Target, ADP-ribosylation factor: MGLNFTKLFSRLFAKKEMRILMVGLDAAGKTTILYKLKLGEIVTTIPTIGFNVETVEYKNISFTVWDVGGQDKIRPLWRHYFQNTQGLIFVVDSNDRDRVVEARDELHRMLNEDELRDAVLLVFANKQDLPNAMNAAEITDKLGLHSLRQRHWYIQSTCATSGEGLYEGLDWLSNNIATKVNNLNIPF

Starting design, a 63-residue minibinder: MKPFEEMTEKEQIKELERLFKRLLKLQEENGVSEQMVIDDRDVDREDLLKLYKNIKKQLKKFQ

The predicted pose of the binder on its target:
Amino acid sequence: MGLNFTKLFSRLFAKKEMRILMVGLDAAGKTTILYKLKLGEIVTTIPTIGFNVETVEYKNISFTVWDVGGQDKIRPLWRHYFQNTQGLIFVVDSNDRDRVVEARDELHRMLNEDELRDAVLLVFANKQDLPNAMNAAEITDKLGLHSLRQRHWYIQSTCATSGEGLYEGLDWLSNNIATKVNNLNIPF
Amino acid sequence: MKPFEEMTEKEQIKELERLFKRLLKLQEENGVSEQMVIDDRDVDREDLLKLYKNIKKQLKKFQ
């Protein structure tokens, strides 16, 4: 039976002013991750027409998922969301050596957004179930993660279709966003 | 005020920005958790209409 994400879900998504942004190239597995988290199992992929919105309500927790296009003409809308974003999840297809440089370029483009300067970075090195996938160390090198000077980051190997690695990655994110917020906002 | 479908693309994007800013403010005031997934896909006029309908649907939750 899979892991129960209920406690992690509450910790990560129920806090006021928490914004988590997920990015990555098309087909890296973002939609599968969303459905795995929402339903605790794999469902058919969401039709990707650029703007699917899902709202999940569970025990007084409500969150909204925006599946949006990244084209430059609409990007000014998304900058309003980037403000106060505390977590950035970058999903990369570990088996796609042909596009890993493109993925690196997109990652660094997002990291250069001024509105995202305070977000911690979680990288999901996805599709690790595939036999020729690059391991996490190779993805770290190819994405240039060691060059990030003032960015708190972590890389987690995942298989979104099985759910393997998702809890561990999101647990890291939950603890590191909460620690940063607690250090700044804890009364005492 | 003309219907959204009759607006130019520039007008549609400006209206969407206005509504999205309002939605984000309401969500923050009401403690709504949110997350966003961004693809590198192109956005056409049909996508803008879907976004409009989704933002309006979400705004109704605060009425």

The site spanned the target's strands around Ile20–Met22 and Thr64–Val68 and an aromatic surface including Phe51, Trp66, Trp78 and Tyr81. Binder residues 34–39 formed a strand that hydrogen-bonded to the target's backbone, while two binder helices covered the aromatic surface. All structures and binding changes described here were computed, not measured.

In round 1, Glu17→Ile/Leu23→Ile/Asp39→Glu/Arg41→Gln gave a large predicted loss against the starting design. Binder Glu17 had hydrogen-bonded to target His80, Leu23 had rested on target Trp66, and Asp39 had formed a salt bridge with target Lys30; Arg41 had only grazed the surface. Isoleucine cannot make that side-chain hydrogen bond, and glutamate's extra length may have misplaced the charge, but the variant could not be positioned reliably.

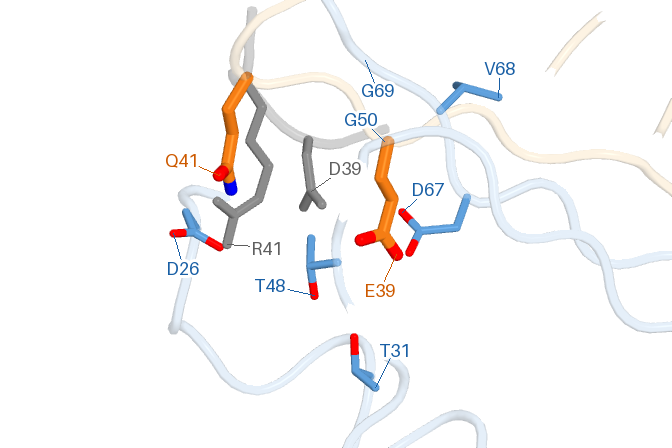
Asp39→Glu/Arg41→Gln overlaid on the earlier pose near target Asp26, Gly50 and Asp67, with old side chains gray, new ones orange and target residues blue. Throughout, dashed lines are the polar contacts of just the one model drawn; some don't hold up in repeat predictions, and the text doesn't count them.

Round 2, Ser33→Pro/Glu34→Lys, was predicted to weaken binding. Binder Ser33 had made backbone hydrogen bonds with target Ser62 and Thr64, and Glu34 a salt bridge with target Arg19. No dependable pose emerged, but proline lacks a backbone NH, and lysine would put a like charge beside the arginine.

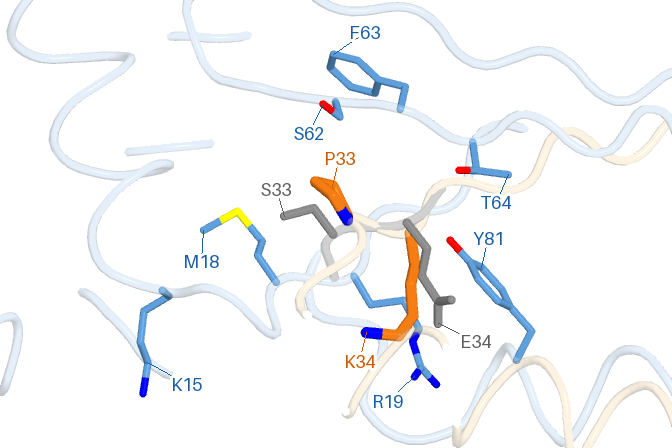
Ser33→Pro/Glu34→Lys near target Arg19, Ser62 and Thr64.

With Lys21→Glu/Glu34→Arg, round 3 was a far poorer predicted binder. Binder Lys21 had lain against target His80, and position 34 again gave up the acid that paired with target Arg19. An uncompensated positive charge there was a plausible cost, although the binding mode was uncertain.

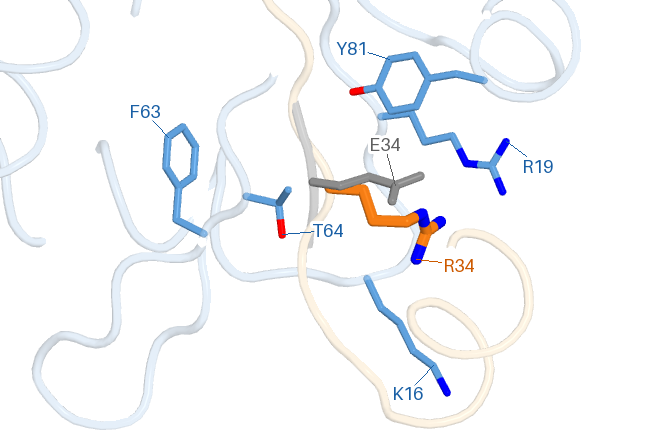
Glu34→Arg near target Lys16, Arg19 and Tyr81.

In round 4, Glu28→Asp/Ser33→Pro/Glu34→Lys/Asn54→Leu was predicted to bind better and became the running best. Binder Glu28 had hardly reached the target, whereas Asp28 took over the salt bridge to target Arg19. Lys34, though close to that arginine, added backbone hydrogen bonds with target Met18 and Ile20. Pro33 lost the bond to target Ser62 but nestled against Phe13 and Phe63. Leu54 traded a hydrogen bond to the backbone of target Phe51 for packing along residues 51–53, and binder Arg41 now bonded to the backbone of target Gly50. The comparison with round 2 showed that Asp28, Leu54 or both made the difference, perhaps because Asp28 offset the charge reversal.

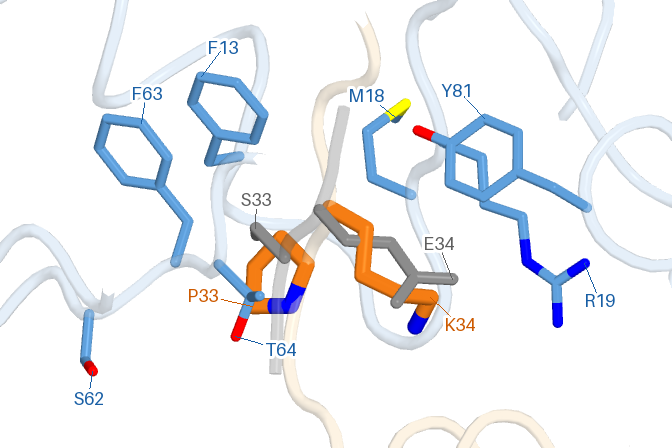
Ser33→Pro/Glu34→Lys near target Phe13, Met18, Arg19 and Phe63.

Round 5, Asp28→Glu/Pro33→Ser, was predicted to bind much more weakly than the running best. These reversions removed the aspartate paired with target Arg19 and the proline lying on target Phe13 and Phe63, and left no trustworthy pose. Lys34 and Leu54 together were apparently insufficient.

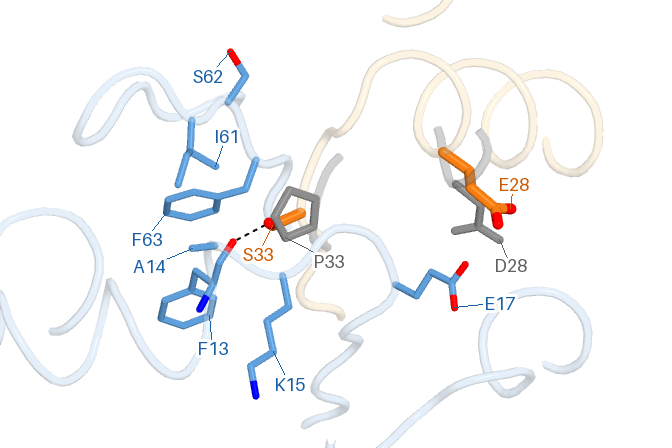
Asp28→Glu/Pro33→Ser near target Phe13, Glu17 and Phe63.

Gln27→Asp/Asp42→Tyr, in round 6, brought a large predicted loss. Binder Gln27 had hydrogen-bonded to target Thr64, which a shorter aspartate might not reach, and Asp42 had merely brushed target Gln71. The new complex was poorly defined, and these modest contacts did not explain so large a change.

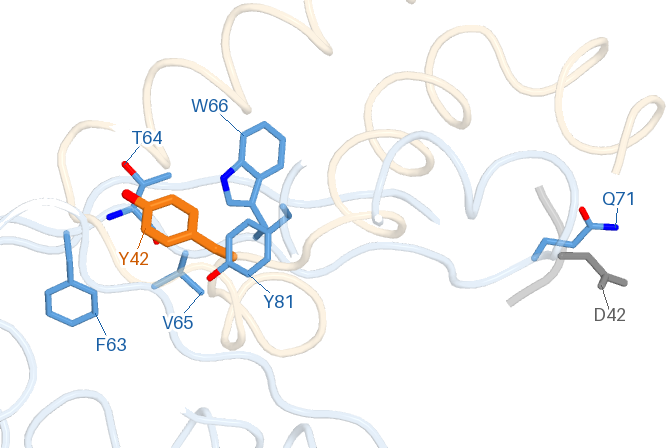
Asp42→Tyr overlaid on the earlier pose, with target Gln71, Trp66 and Tyr81 drawn.

In round 7, Phe20→Ala/Ile38→Asp/Leu51→Phe/Lys61→Gln was predicted to bind far worse. Binder Phe20 had filled the space among target Trp66, Leu77, Trp78 and Tyr81, and Ile38 had sat among target Leu21, Val23, Val68, Trp78 and Phe82. Leu51 had touched target Phe51 and Trp78, and Lys61 had bonded to target Thr55. No reliable pose was found; a cavity at 20 and a buried charge at 38 were likely liabilities.

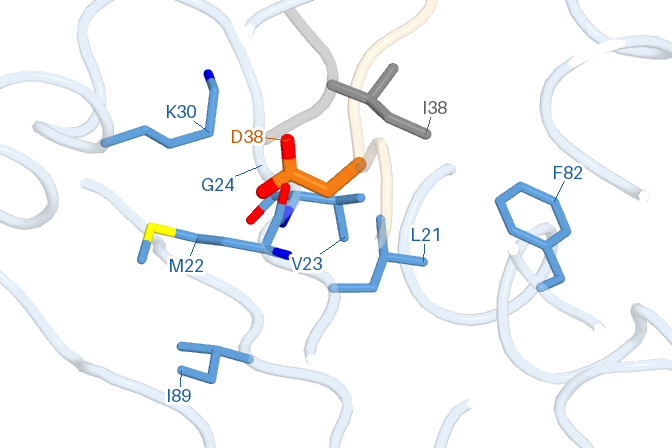
Ile38→Asp overlaid on the earlier pose near target Leu21, Val23 and Phe82.

Round 8, Arg41→Asp/Leu51→Pro, was predicted to weaken binding greatly. In the running best, binder Arg41 formed a salt bridge with target Asp67 and bonded to the backbone of target Gly50 and Asp67. Aspartate would turn that attraction into repulsion, while proline could distort the helix that held Leu51 against target Phe51 and Trp78. The variant's placement remained unresolved.

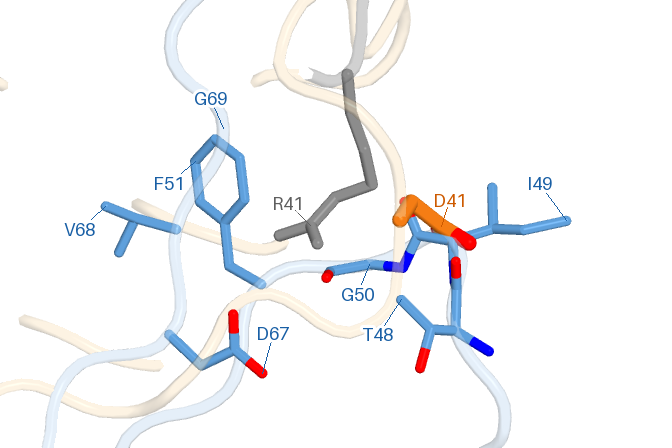
Arg41→Asp overlaid on the earlier pose near target Thr48, Gly50 and Asp67.

In round 9, Thr8→Ser/Gln35→Phe produced a better predicted binder and was carried forward as the running best. Binder Gln35 had contributed backbone hydrogen bonds with target Thr64, Trp66 and Tyr81. Phe35 kept them and added packing against target Ile20, Met22 and Ile89, a nonpolar cluster well suited to a phenyl ring. Binder Lys50 also engaged target Phe51. Position 8 made no lasting contact before or after, so Phe35 was the likelier cause, though it was not tested alone.

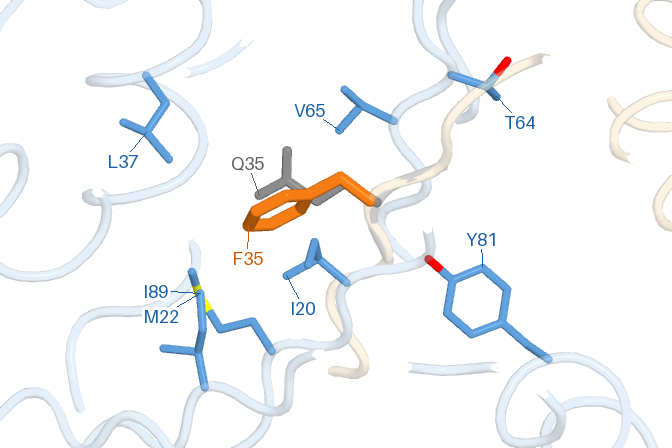
Gln35→Phe near target Ile20, Met22 and Ile89.

Val32→Leu/Ile38→Met/Asp39→Ser/Arg41→His made round 10 a much poorer predicted binder. Binder Val32 had been peripheral, but Ile38 had fitted against target Leu21, Trp78 and Phe82, and Asp39 and Arg41 had paired with target Lys30 and Asp67, respectively. Serine and a mostly neutral histidine would probably forfeit both salt bridges, although no pose was firm enough to show this.

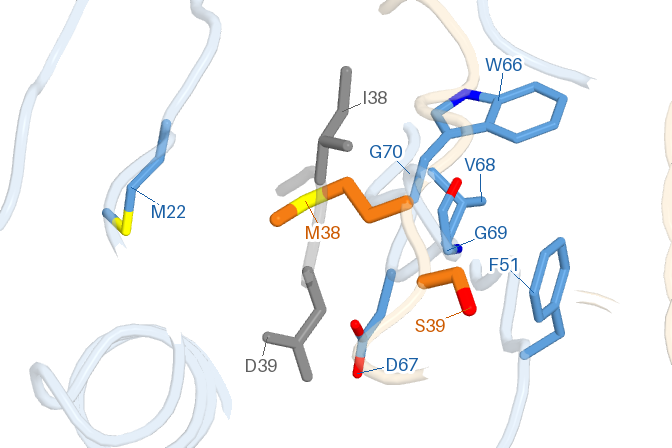
Ile38→Met/Asp39→Ser overlaid on the earlier pose near target Met22, Asp67 and Val68.

Round 11, Pro33→Trp/Leu51→Trp, resulted in a large predicted loss. Binder Trp33 extended the proline's contacts to target Leu12, Lys15, Met18 and Ile61. Trp51 left target Phe51 for Val68, Ile74 and Leu77 while keeping Trp78, and binder Val43 and Lys50 also lost interactions with target Phe51. The bulky rings may have disturbed the fit around that residue, despite touching more of the target.

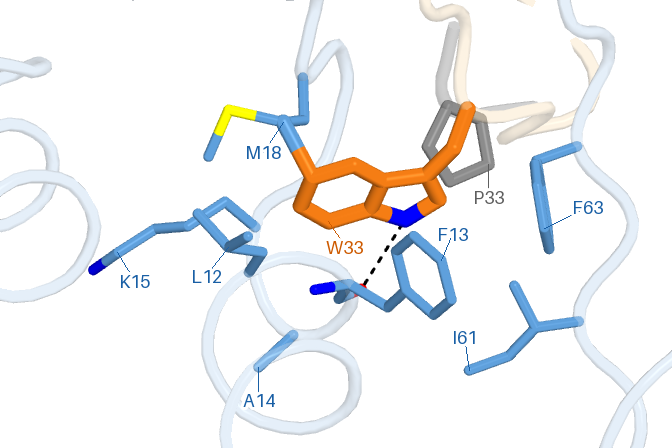
Pro33→Trp near target Leu12, Phe13, Met18 and Phe63.

In round 12, Leu24→Met/Asp28→Asn/Met36→Ile/Asp39→Leu was predicted to bind far more weakly, with no credible pose. The acids at binder positions 28 and 39, partners of target Arg19 and Lys30, were both neutralized. Binder Leu24 had covered target His80 and Tyr81, and Met36 had threaded among target Leu21, Trp66, Val68, Trp78 and Tyr81, where a shorter, branched isoleucine might fit poorly.

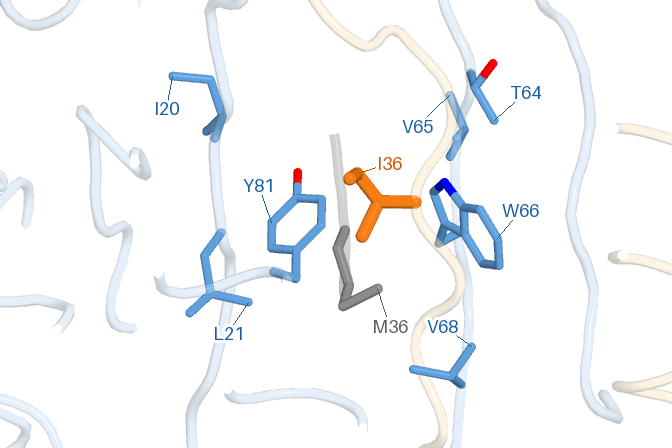
Met36→Ile overlaid on the earlier pose near target Leu21, Trp66 and Tyr81.

Leu51→Val/Leu54→Tyr, in round 13, was predicted to bind worse. Binder Val51 kept target Phe51 but no longer reached Trp78. Tyr54 moved off target Asn52, retained Val53, added Glu54, Thr64 and Trp66, and hydrogen-bonded to Thr55. These additions may not have made up for the thinner packing at position 51.

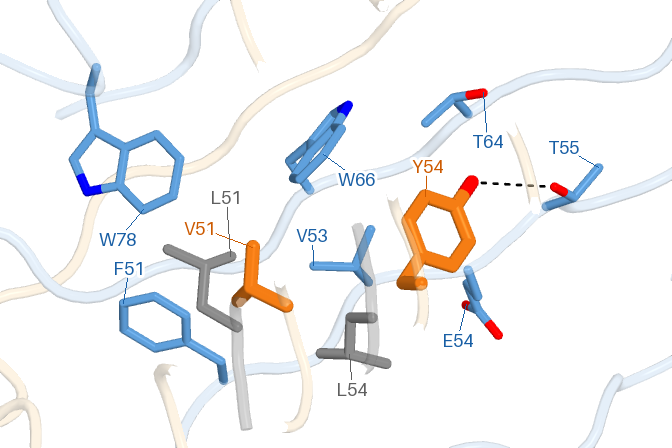
Leu51→Val/Leu54→Tyr near target Phe51, Val53, Thr55 and Trp78.

Round 14, Leu24→Ala/Phe35→Asn, led to a large predicted loss. Binder Ala24 retained target Tyr81 but lost His80. Asn35 abandoned the nonpolar cluster and the backbone bonds to target Thr64, Trp66 and Tyr81, bonding instead to the backbone of target Phe13 and Ile20. Binder Pro33 and Lys34 lost backbone bonds too, suggesting that this end of the strand had slipped.

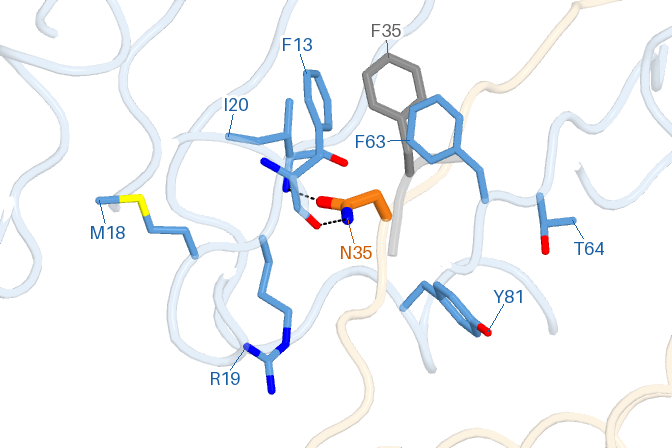
Phe35→Asn near target Phe13, Ile20 and Thr64.

In round 15, Phe35→Tyr/Asp39→His was predicted to weaken binding, although both positions kept their backbone bonds. Binder Tyr35 still touched target Ile20 and Met22 but exchanged Ile89 for Leu34 and Leu37. His39 hydrogen-bonded to target Asp67 and gave up the salt bridge with Lys30. The missing ion pair, a hydroxyl in nonpolar surroundings, or both could have been responsible.

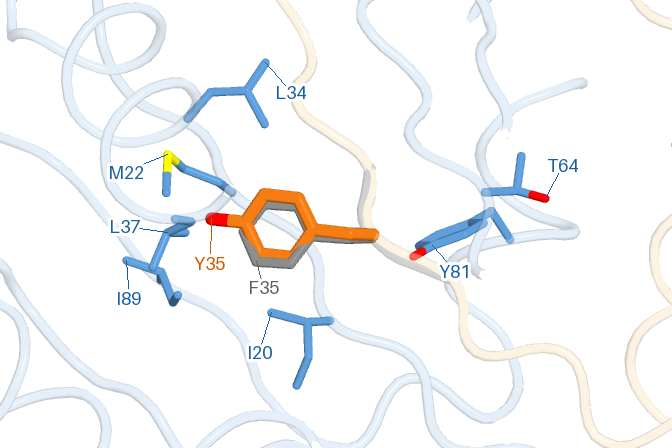
Phe35→Tyr near target Ile20, Met22, Leu34 and Leu37.

The best design overall came from round 9 and carried Thr8→Ser/Glu28→Asp/Ser33→Pro/Glu34→Lys/Gln35→Phe/Asn54→Leu. It was a far better predicted binder than the start, with a confidently modelled interface.

Final design: MKPFEEMSEKEQIKELERLFKRLLKLQDENGVPKFMVIDDRDVDREDLLKLYKLIKKQLKKFQ

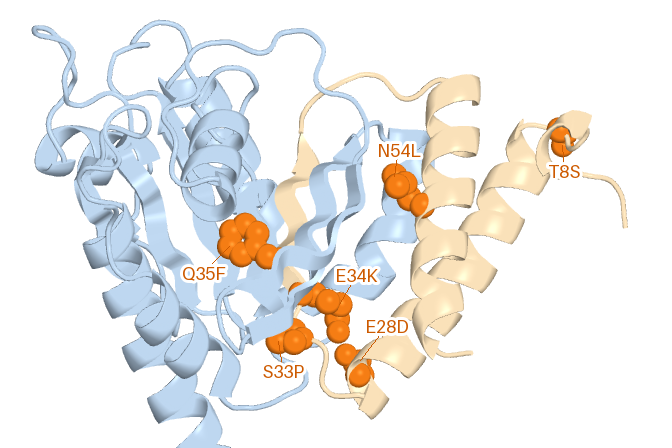
The final complex, with the target pale blue, the binder pale orange and side chains that differ from the start as orange spheres.

For this target, the predictions favored a binder strand hydrogen-bonded to the target's backbone and anchored by nonpolar side chains: Phe35 against target Ile20, Met22 and Ile89, with Met36 and Ile38 reaching Leu21 and Trp78. On the binder's helices they favored Phe20 and leucines at 24, 51 and 54 over the aromatic surface, and in the loop before the strand, Pro33 against target Phe13 and Phe63. The preferred charges were Asp28, Asp39 and Arg41, facing target Arg19, Lys30 and Asp67, respectively. Because mutations always came in groups, each preference remains an inference. The predictions argued against a basic residue at 34 without Asp28, removal of these salt bridges, small or polar replacements for the nonpolar anchors, and either enlarging or shrinking Leu51.